# Fitting a nanobody to a charged helical surface

A surface crowded with charged and polar side chains is an awkward place to bind. Every polar group that a binder covers must be compensated for the water it loses, and here acids and bases lay side by side, with only a few aliphatic residues among them. This largely helical site belonged to a helix-turn-helix domain containing protein, and the binder was a 116-residue nanobody (VHH).

Target sequence: MYIRDEDLRRNLELLLTTKSRNEIVESIKATGVKFHQYNIDRFIQGKAVSIETLKKLDKYVTVTMQLEYNH

Starting nanobody: QLQLVESGGGLVQAGGSLRLSCTASGSVWRQGWFRQGPGKEREFVAVIFIYGGNMYYVDSVKGRFTISRDNAKNTLYLQMNSLKSEDTAVYYCAADAPVGGSDRYWGKGTRVTVSS

The two are predicted to dock like this:
């Protein structure tokens, strides 16, 4: 199922209330992929990001929400 | 450097209301409120993300406090209703700016005292 940008952004923003951008960047990089803080900064401002950036964010947010949020 | 100026604190009886204001001197990507009660660590209260206007609150204030922003005045507000003695604290405005930077800026704080 394709996740809409607005839904992804809202969940990322929720995680940002308790996590730093650096924490998120390092978690994404730990899966073996390249990622930079400016990708988060662009996305939360509604600026264009690559499909690959969206996929990386979507995966991270989906896994992290399942681990930290019970419902 | 970004400057944040709070106002609106004061003494109020339990069940009452106050409205805090915070004017930022420059651009921010999010702006919010923290508070520090007597003998406690500073805690998150509420935040607004400028793009999209999404708002997030700590559970203890949901339904009682409302964060909002006047983008034309570059001013953040916190409407506090149904105040409780537990809400007594120094309230700090915080903002993250500019984009690409990592610095968080803090106001000097405004004191809110809720009496029974």
């Amino acid at each position: 199922m394709y996740i809409r940008d607005e839904d992804l952004r809202r969940n990322l923003e929720l995680l940002l209330t308790t996590k730093s951008r650096n924490e998120i960047v390092e978690s994404i990089k730990a899966t073996g992929v390249k990622f930079h803080q400016y990708n988060i900064d662009r996305f939360i401002q509604g600026k264009a990001v690559s499909i690959e950036t969206l996929k990386k964010l979507d995966k991270y947010v989906t896994v992290t929400m399942q681990l930290e949020y019970n419902h | 450097q970004l400057q944040l100026v709070e106002s609106g604190g004061g003494l109020v009886q339990a069940g009452g209301s106050l409205r805090l204001s915070c004017t930022a001197s420059g651009s921010v990507w999010r702006q919010g409120w923290f508070r520090q009660g007597p003998g406690k660590e500073r805690e998150f209260v509420a935040v607004i993300f400028i793009y999209g206007g999404n708002m997030y609150y700590v559970d203890s204030v949901k339904g009682r406090f409302t964060i909002s922003r006047d983008n034309a005045k570059n001013t953040l507000y916190l409407q506090m209703n149904s105040l409780k003695s537990e809400d007594t604290a120094v309230y700090y405005c915080a903002a993250d700016a500019p984009v690409g930077g990592s610095d968080r800026y803090w106001g000097k704080g405004t004191r809110v005292t809720v009496s029974s």

All structures and binding outcomes described here were predicted, and none was measured. Numbering runs sequentially along each chain and follows no antibody scheme. Each variant was made from, and ranked against, the best design so far, called the reference.

## 1. G101Y

Binder G101, whose backbone hydrogen-bonded to target R21, was replaced by tyrosine. The variant's predicted binding roughly paralleled that of the starting design, which remained the reference. Y101 found no lasting partner on the target, suggesting that the ring added little and the backbone bond had been dispensable.

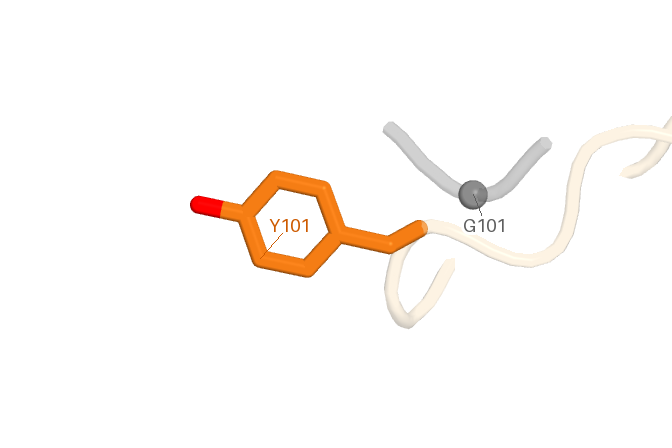
G101Y, with no target residue near enough to draw; close-ups show the old side chain in gray, the new one in orange and target residues in blue. Throughout, dashed lines are the polar contacts of just the one model drawn; the description keeps to bonds found in a majority of the models.

## 2. Y51H

Binder Y51 lay against target R9, Q45 and G46. Next to the reference, the Y51H variant was predicted to bind worse. It could not be placed reliably on the target, so there were no new contacts to explain the loss.

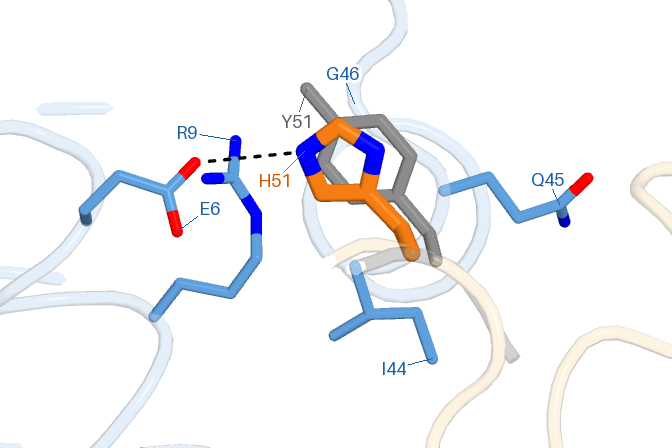
Y51H beside target E6, R9, I44, Q45 and G46.

## 3. F49N

The ring of binder F49 rested on target E13 and L16. The computed effect of F49N on binding, judged against the reference, was a large reduction. No dependable bound arrangement emerged. A small polar amide probably could not replace the ring's broad contact with the leucine and the aliphatic stem of the glutamate.

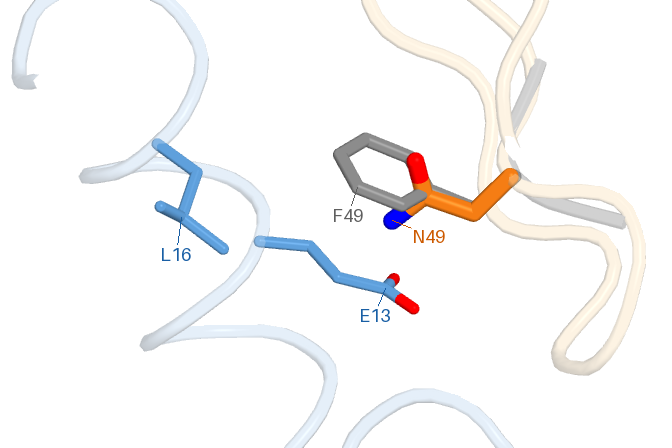
F49N superimposed on the earlier design's pose, with target E13 and L16.

## 4. W29L

Binder W29 leaned on target R21 and I44. In the model, the W29L variant engaged the target far more strongly than the reference did, and it became the new reference.

L29 nestled against target D41, I44 and Q45. Packing also appeared between binder R30 and target L16, binder F49 and target I44, and binder D96 and target R21, although binder Y56 lost its hydrogen bond to the backbone of target R10. The compact leucine may have let the whole face seat more closely than the bulky indole allowed.

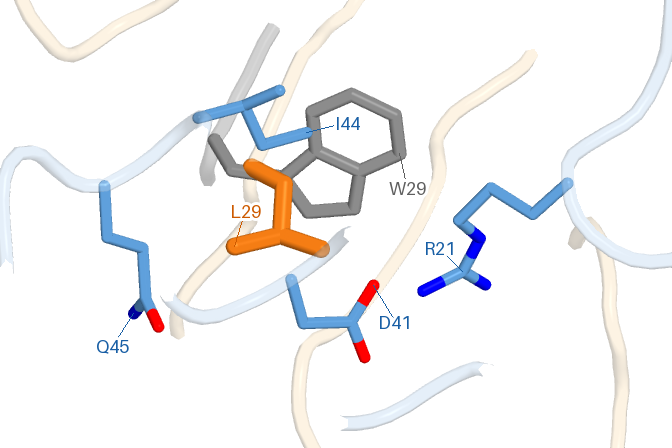
W29L among target R21, D41, I44 and Q45.

## 5. L29Q

Binder L29, now against target D41, I44 and Q45, was changed to glutamine. The substitution was expected to weaken the complex, and leucine stayed. Q29 hydrogen-bonded to D41 and still touched Q45, but no longer covered I44. Target R21 also exchanged a backbone partner on the binder, A97 for S102. The new polar bond apparently did not repay the lost nonpolar contact.

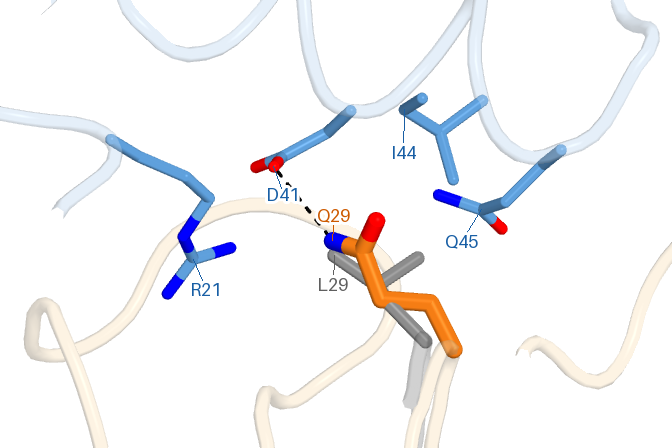
L29Q with target R21, D41, I44 and Q45.

## 6. N54E

Binder N54 hydrogen-bonded to target R10 and E13. In predicted binding, the N54E variant fell far short of the reference. Its position on the target was uncertain, but a plausible cause was that glutamate removed a hydrogen-bond donor and brought a negative charge close to E13.

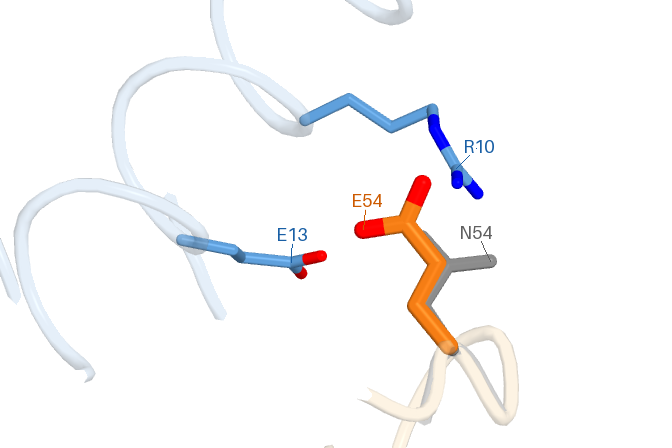
N54E overlaid on the earlier design's pose, with target R10 and E13.

## 7. G100D

Binder G100 had no persistent contact with the target. Compared with the reference, the G100D variant was predicted to bind better, and it was carried forward.

D100 only grazed target Q37 and Y38, but hydrogen bonds formed elsewhere: from the binder backbone at V99 and S102 to target Q37 and R21, respectively, and from binder Y56 to the backbone of target R10. Meanwhile, binder D103 gave up its salt bridge with target R21 and its bonds to S20 and the N22 backbone. The gain probably came from a rearranged loop, since aspartate allows less backbone freedom than glycine.

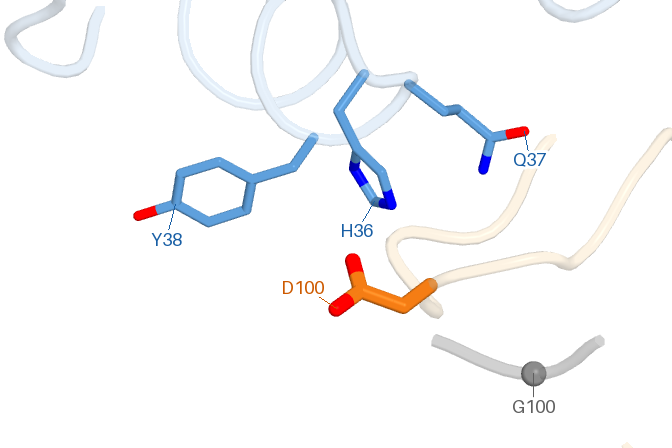
G100D near target H36, Q37 and Y38, with the old binder superimposed on the new pose.

## 8. D96A

Binder D96 lay against target R21 and formed a salt bridge with it. The modelled effect of D96A was a reduction in binding, so aspartate was retained. A96 scarcely reached R21, and binder R30 now sat close to that like charge. Binder D103 picked up contacts with target S20 and the R21 backbone, but these apparently could not offset the missing countercharge.

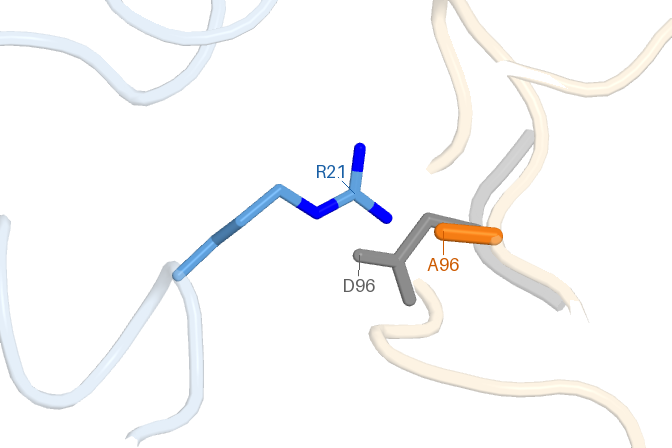
D96A next to target R21.

## 9. Y51T

Binder Y51 still spanned target R9, Q45 and G46. The Y51T variant was computed to engage the target less strongly than the reference did. T51 kept only Q45, while binder L29 slipped off target I44 and binder Y56 lost its bond to the target R10 backbone. The branched threonine may have disturbed how neighbouring residues sat.

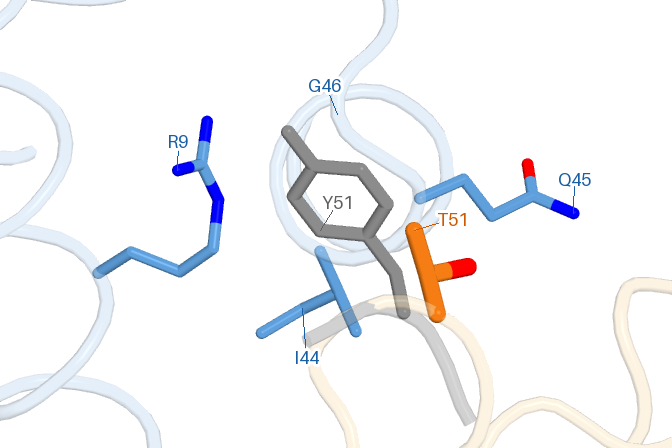
Y51T with target R9, I44, Q45 and G46.

## 10. R104Y

Binder R104 only brushed target L16, K19 and S20. R104Y was expected to weaken the complex and was not kept. Y104 made no consistent contact with the target. Such light contacts explained little, though the flexible arginine may have suited this spot better than a rigid ring.

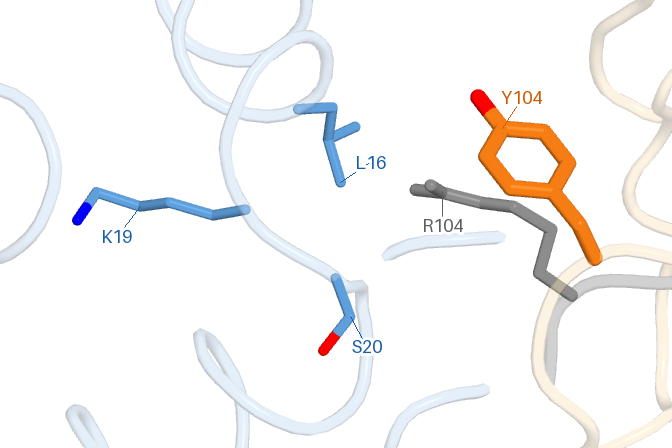
R104Y near target L16, K19 and S20.

## 11. P98T

Binder P98 made glancing contact with target D41 and Q45. The P98T variant underperformed the reference in predicted binding. T98 just reached Q45, and hydrogen bonds were lost between the binder V99 backbone and target Q37, and between binder Y56 and the target R10 backbone. Proline's contribution was probably to hold the loop in shape.

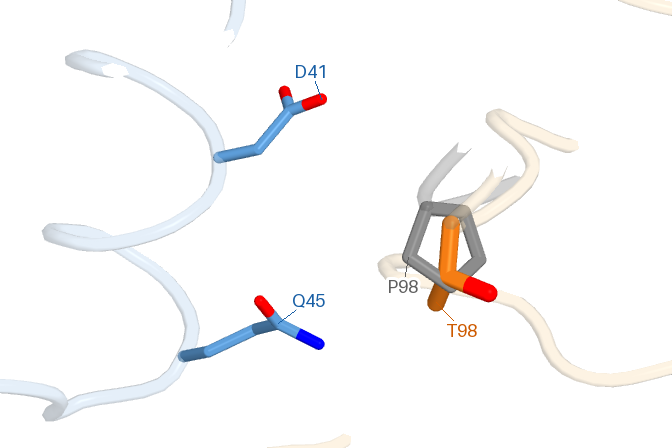
P98T beside target D41 and Q45.

## 12. F49L

By now, binder F49 covered target E13, L16 and I44. Set against the reference, the F49L variant was predicted to bind far worse. It had no well-defined position on the target. Nonpolar character alone seemed insufficient here, perhaps because leucine lacks the reach and flat face of the ring.

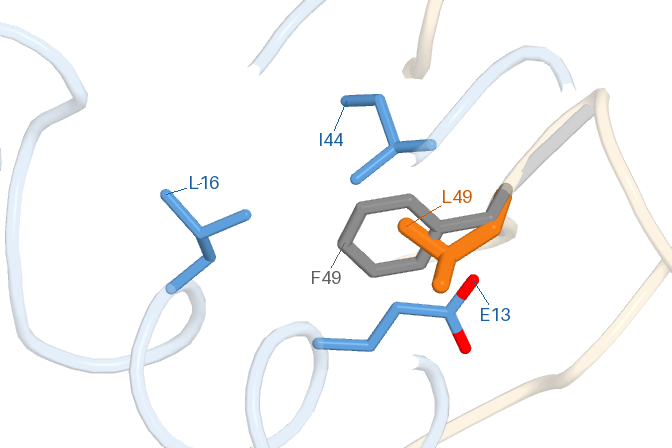
F49L placed on the earlier design's pose, with target E13, L16 and I44.

## 13. L29R

Binder L29, seated on target D41, I44 and Q45, was replaced by arginine. The predicted effect was a large drop in binding, and no trustworthy geometry resulted. Although D41 offered an opposite charge, a long cation was probably a poor match for the nonpolar I44 and the nearby target R21.

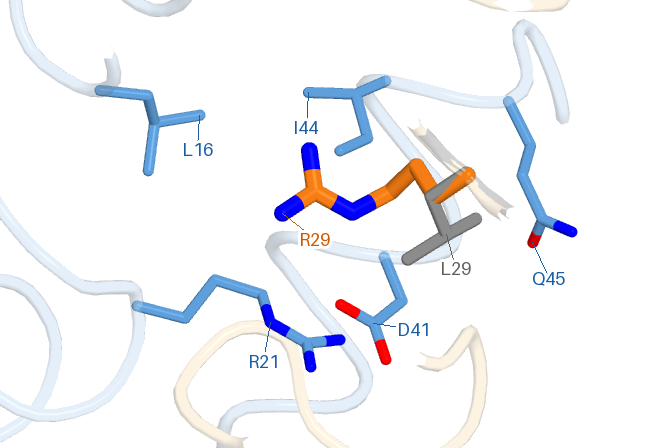
L29R overlaid on the earlier design's pose, with target L16, R21, D41, I44 and Q45.

## 14. R30S

Binder R30 rested against target L16 and hydrogen-bonded to its backbone. The R30S variant was modelled as engaging the target more strongly than the reference did, and took its place.

S30 had no stable target contact, but binder R104 now hydrogen-bonded to the backbone of target L16 and K19. Removing one arginine may have relieved crowding and charge repulsion, letting the other settle against the target's main chain.

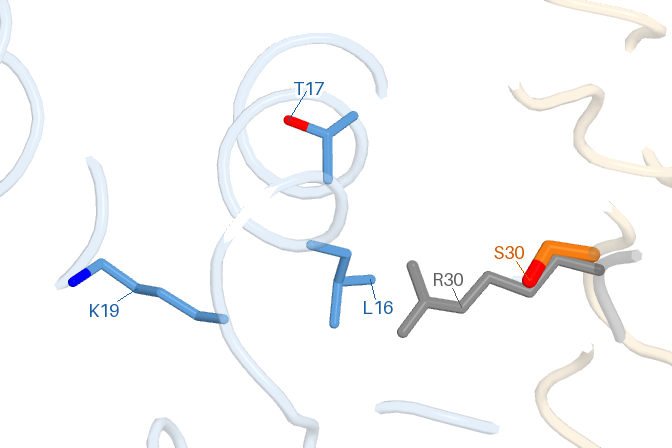
R30S with target L16, T17 and K19.

## 15. Y51A

Binder Y51, still on target R9, Q45 and G46, was cut back to alanine. Y51A was expected to leave the strength of the complex about unchanged, and the reference kept tyrosine. A51 touched only Q45. The ring thus seemed dispensable, at least in this background, so lost packing alone was an unlikely explanation for histidine and threonine. Their polarity or shape may have carried its own cost, though both were tested in earlier references.

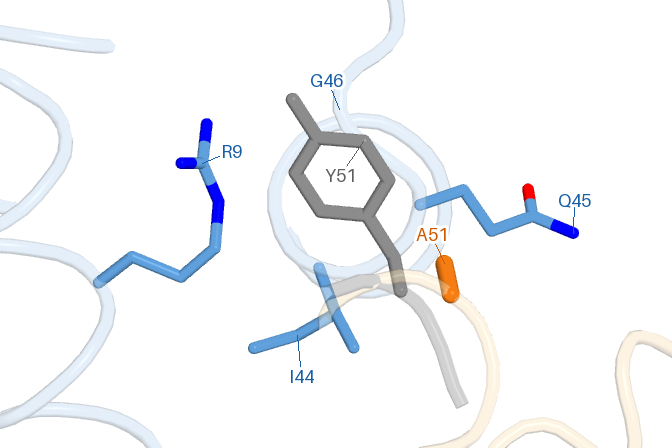
Y51A beside target R9, I44, Q45 and G46.

## 16. N54W

In this reference, binder N54 hydrogen-bonded to target E6 and E13 and lay against R10. Predicted binding of the N54W variant was about level with the reference, and asparagine stayed. W54 kept the E6 bond and the R10 contact, but not the bond to E13. Tryptophan, like asparagine, is a neutral donor, which supported the idea that glutamate's difficulty had been its charge.

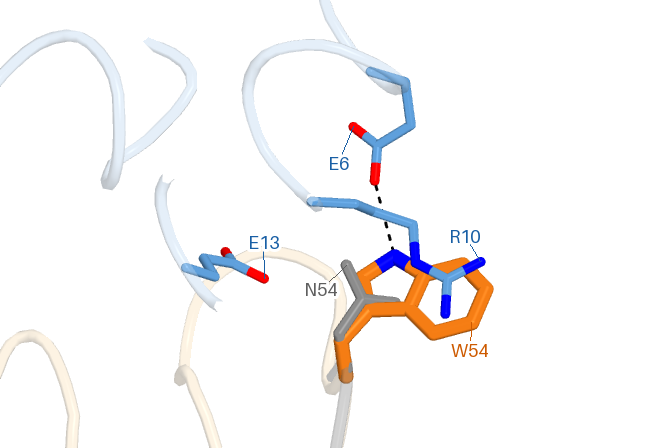
N54W among target E6, R10 and E13.

## 17. F49G

F49G removed the binder ring that lay across target E13, L16 and I44. Next to the reference, the variant was predicted to bind far worse. As with asparagine and leucine, no reliable placement emerged, consistent with the phenyl ring anchoring the interface.

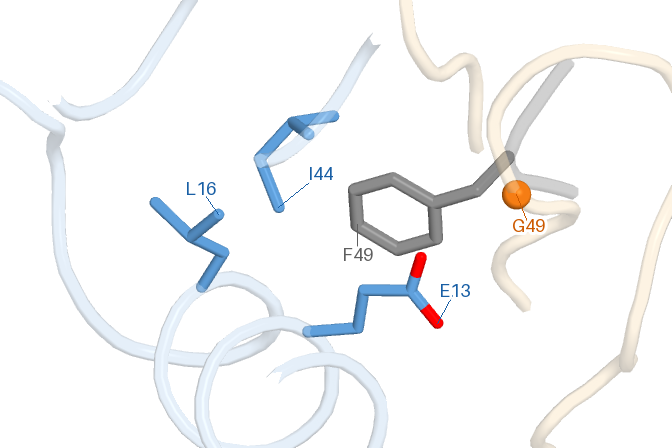
F49G superimposed on the earlier design's pose, with target E13, L16 and I44.

## 18. R104Y in the R30S background

Binder R104, now hydrogen-bonded to the backbone of target L16 and K19, was again changed to tyrosine. The computed effect on binding was a large reduction. Y104 still bonded to L16 but not to K19. The penalty exceeded that of the earlier R104Y variant, plausibly because R104 had taken over this stretch of backbone once R30 was gone.

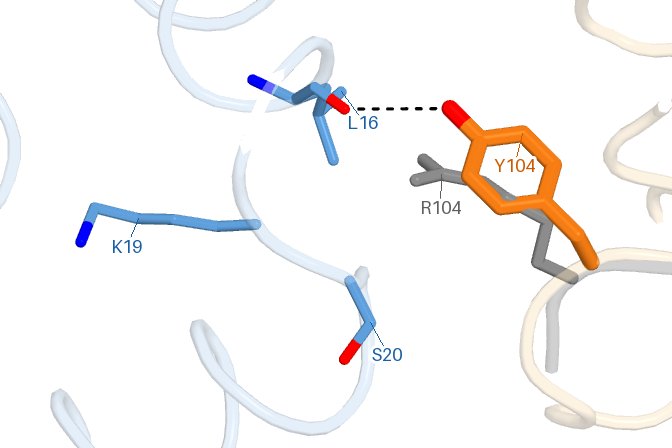
R104Y with target L16, K19 and S20.

## The final design and what this target favors

The best design overall was variant 14, which carried W29L, G100D and R30S. Its predicted binding was far better than that of the start, and its interface was modelled with confidence.

Final nanobody: QLQLVESGGGLVQAGGSLRLSCTASGSVLSQGWFRQGPGKEREFVAVIFIYGGNMYYVDSVKGRFTISRDNAKNTLYLQMNSLKSEDTAVYYCAADAPVDGSDRYWGKGTRVTVSS

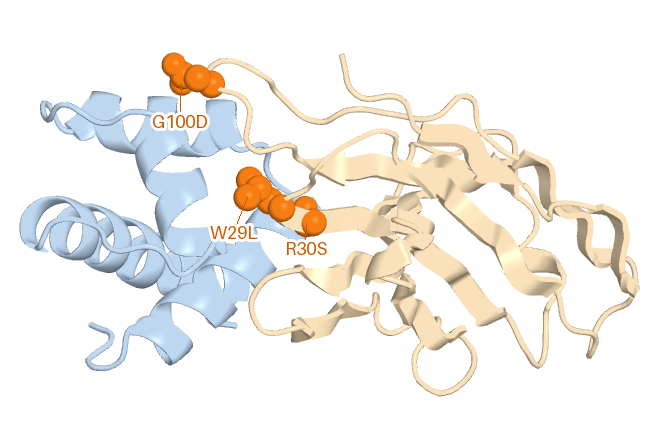
The whole final complex, with the target in pale blue, the binder in pale orange and the side chains that differ from the start as orange spheres.

The predictions favored a closely fitted nonpolar core: phenylalanine at binder position 49, over target E13, L16 and I44, and a compact leucine at 29, against target D41, I44 and Q45.

Around that core, they favored an aspartate at binder position 96 to pair with target R21, and an arginine at 104 to reach the backbone of target L16 and K19, with a small residue at 30. A neutral hydrogen-bond donor suited position 54. Binder P98 and D100 seemed to shape a loop whose backbone met target R21 and Q37. Binder Y56 bonded to target R10 and E13, and binder F44 lay on target T17, but neither was varied.

There was some latitude in the binder, as tyrosine at 101, alanine at 51 and tryptophan at 54 each made little predicted difference. The predictions argued against giving up the ring at 49, a bulky, polar or cationic residue at 29, an acid at 54, histidine or threonine at 51, and losing D96, P98 or R104.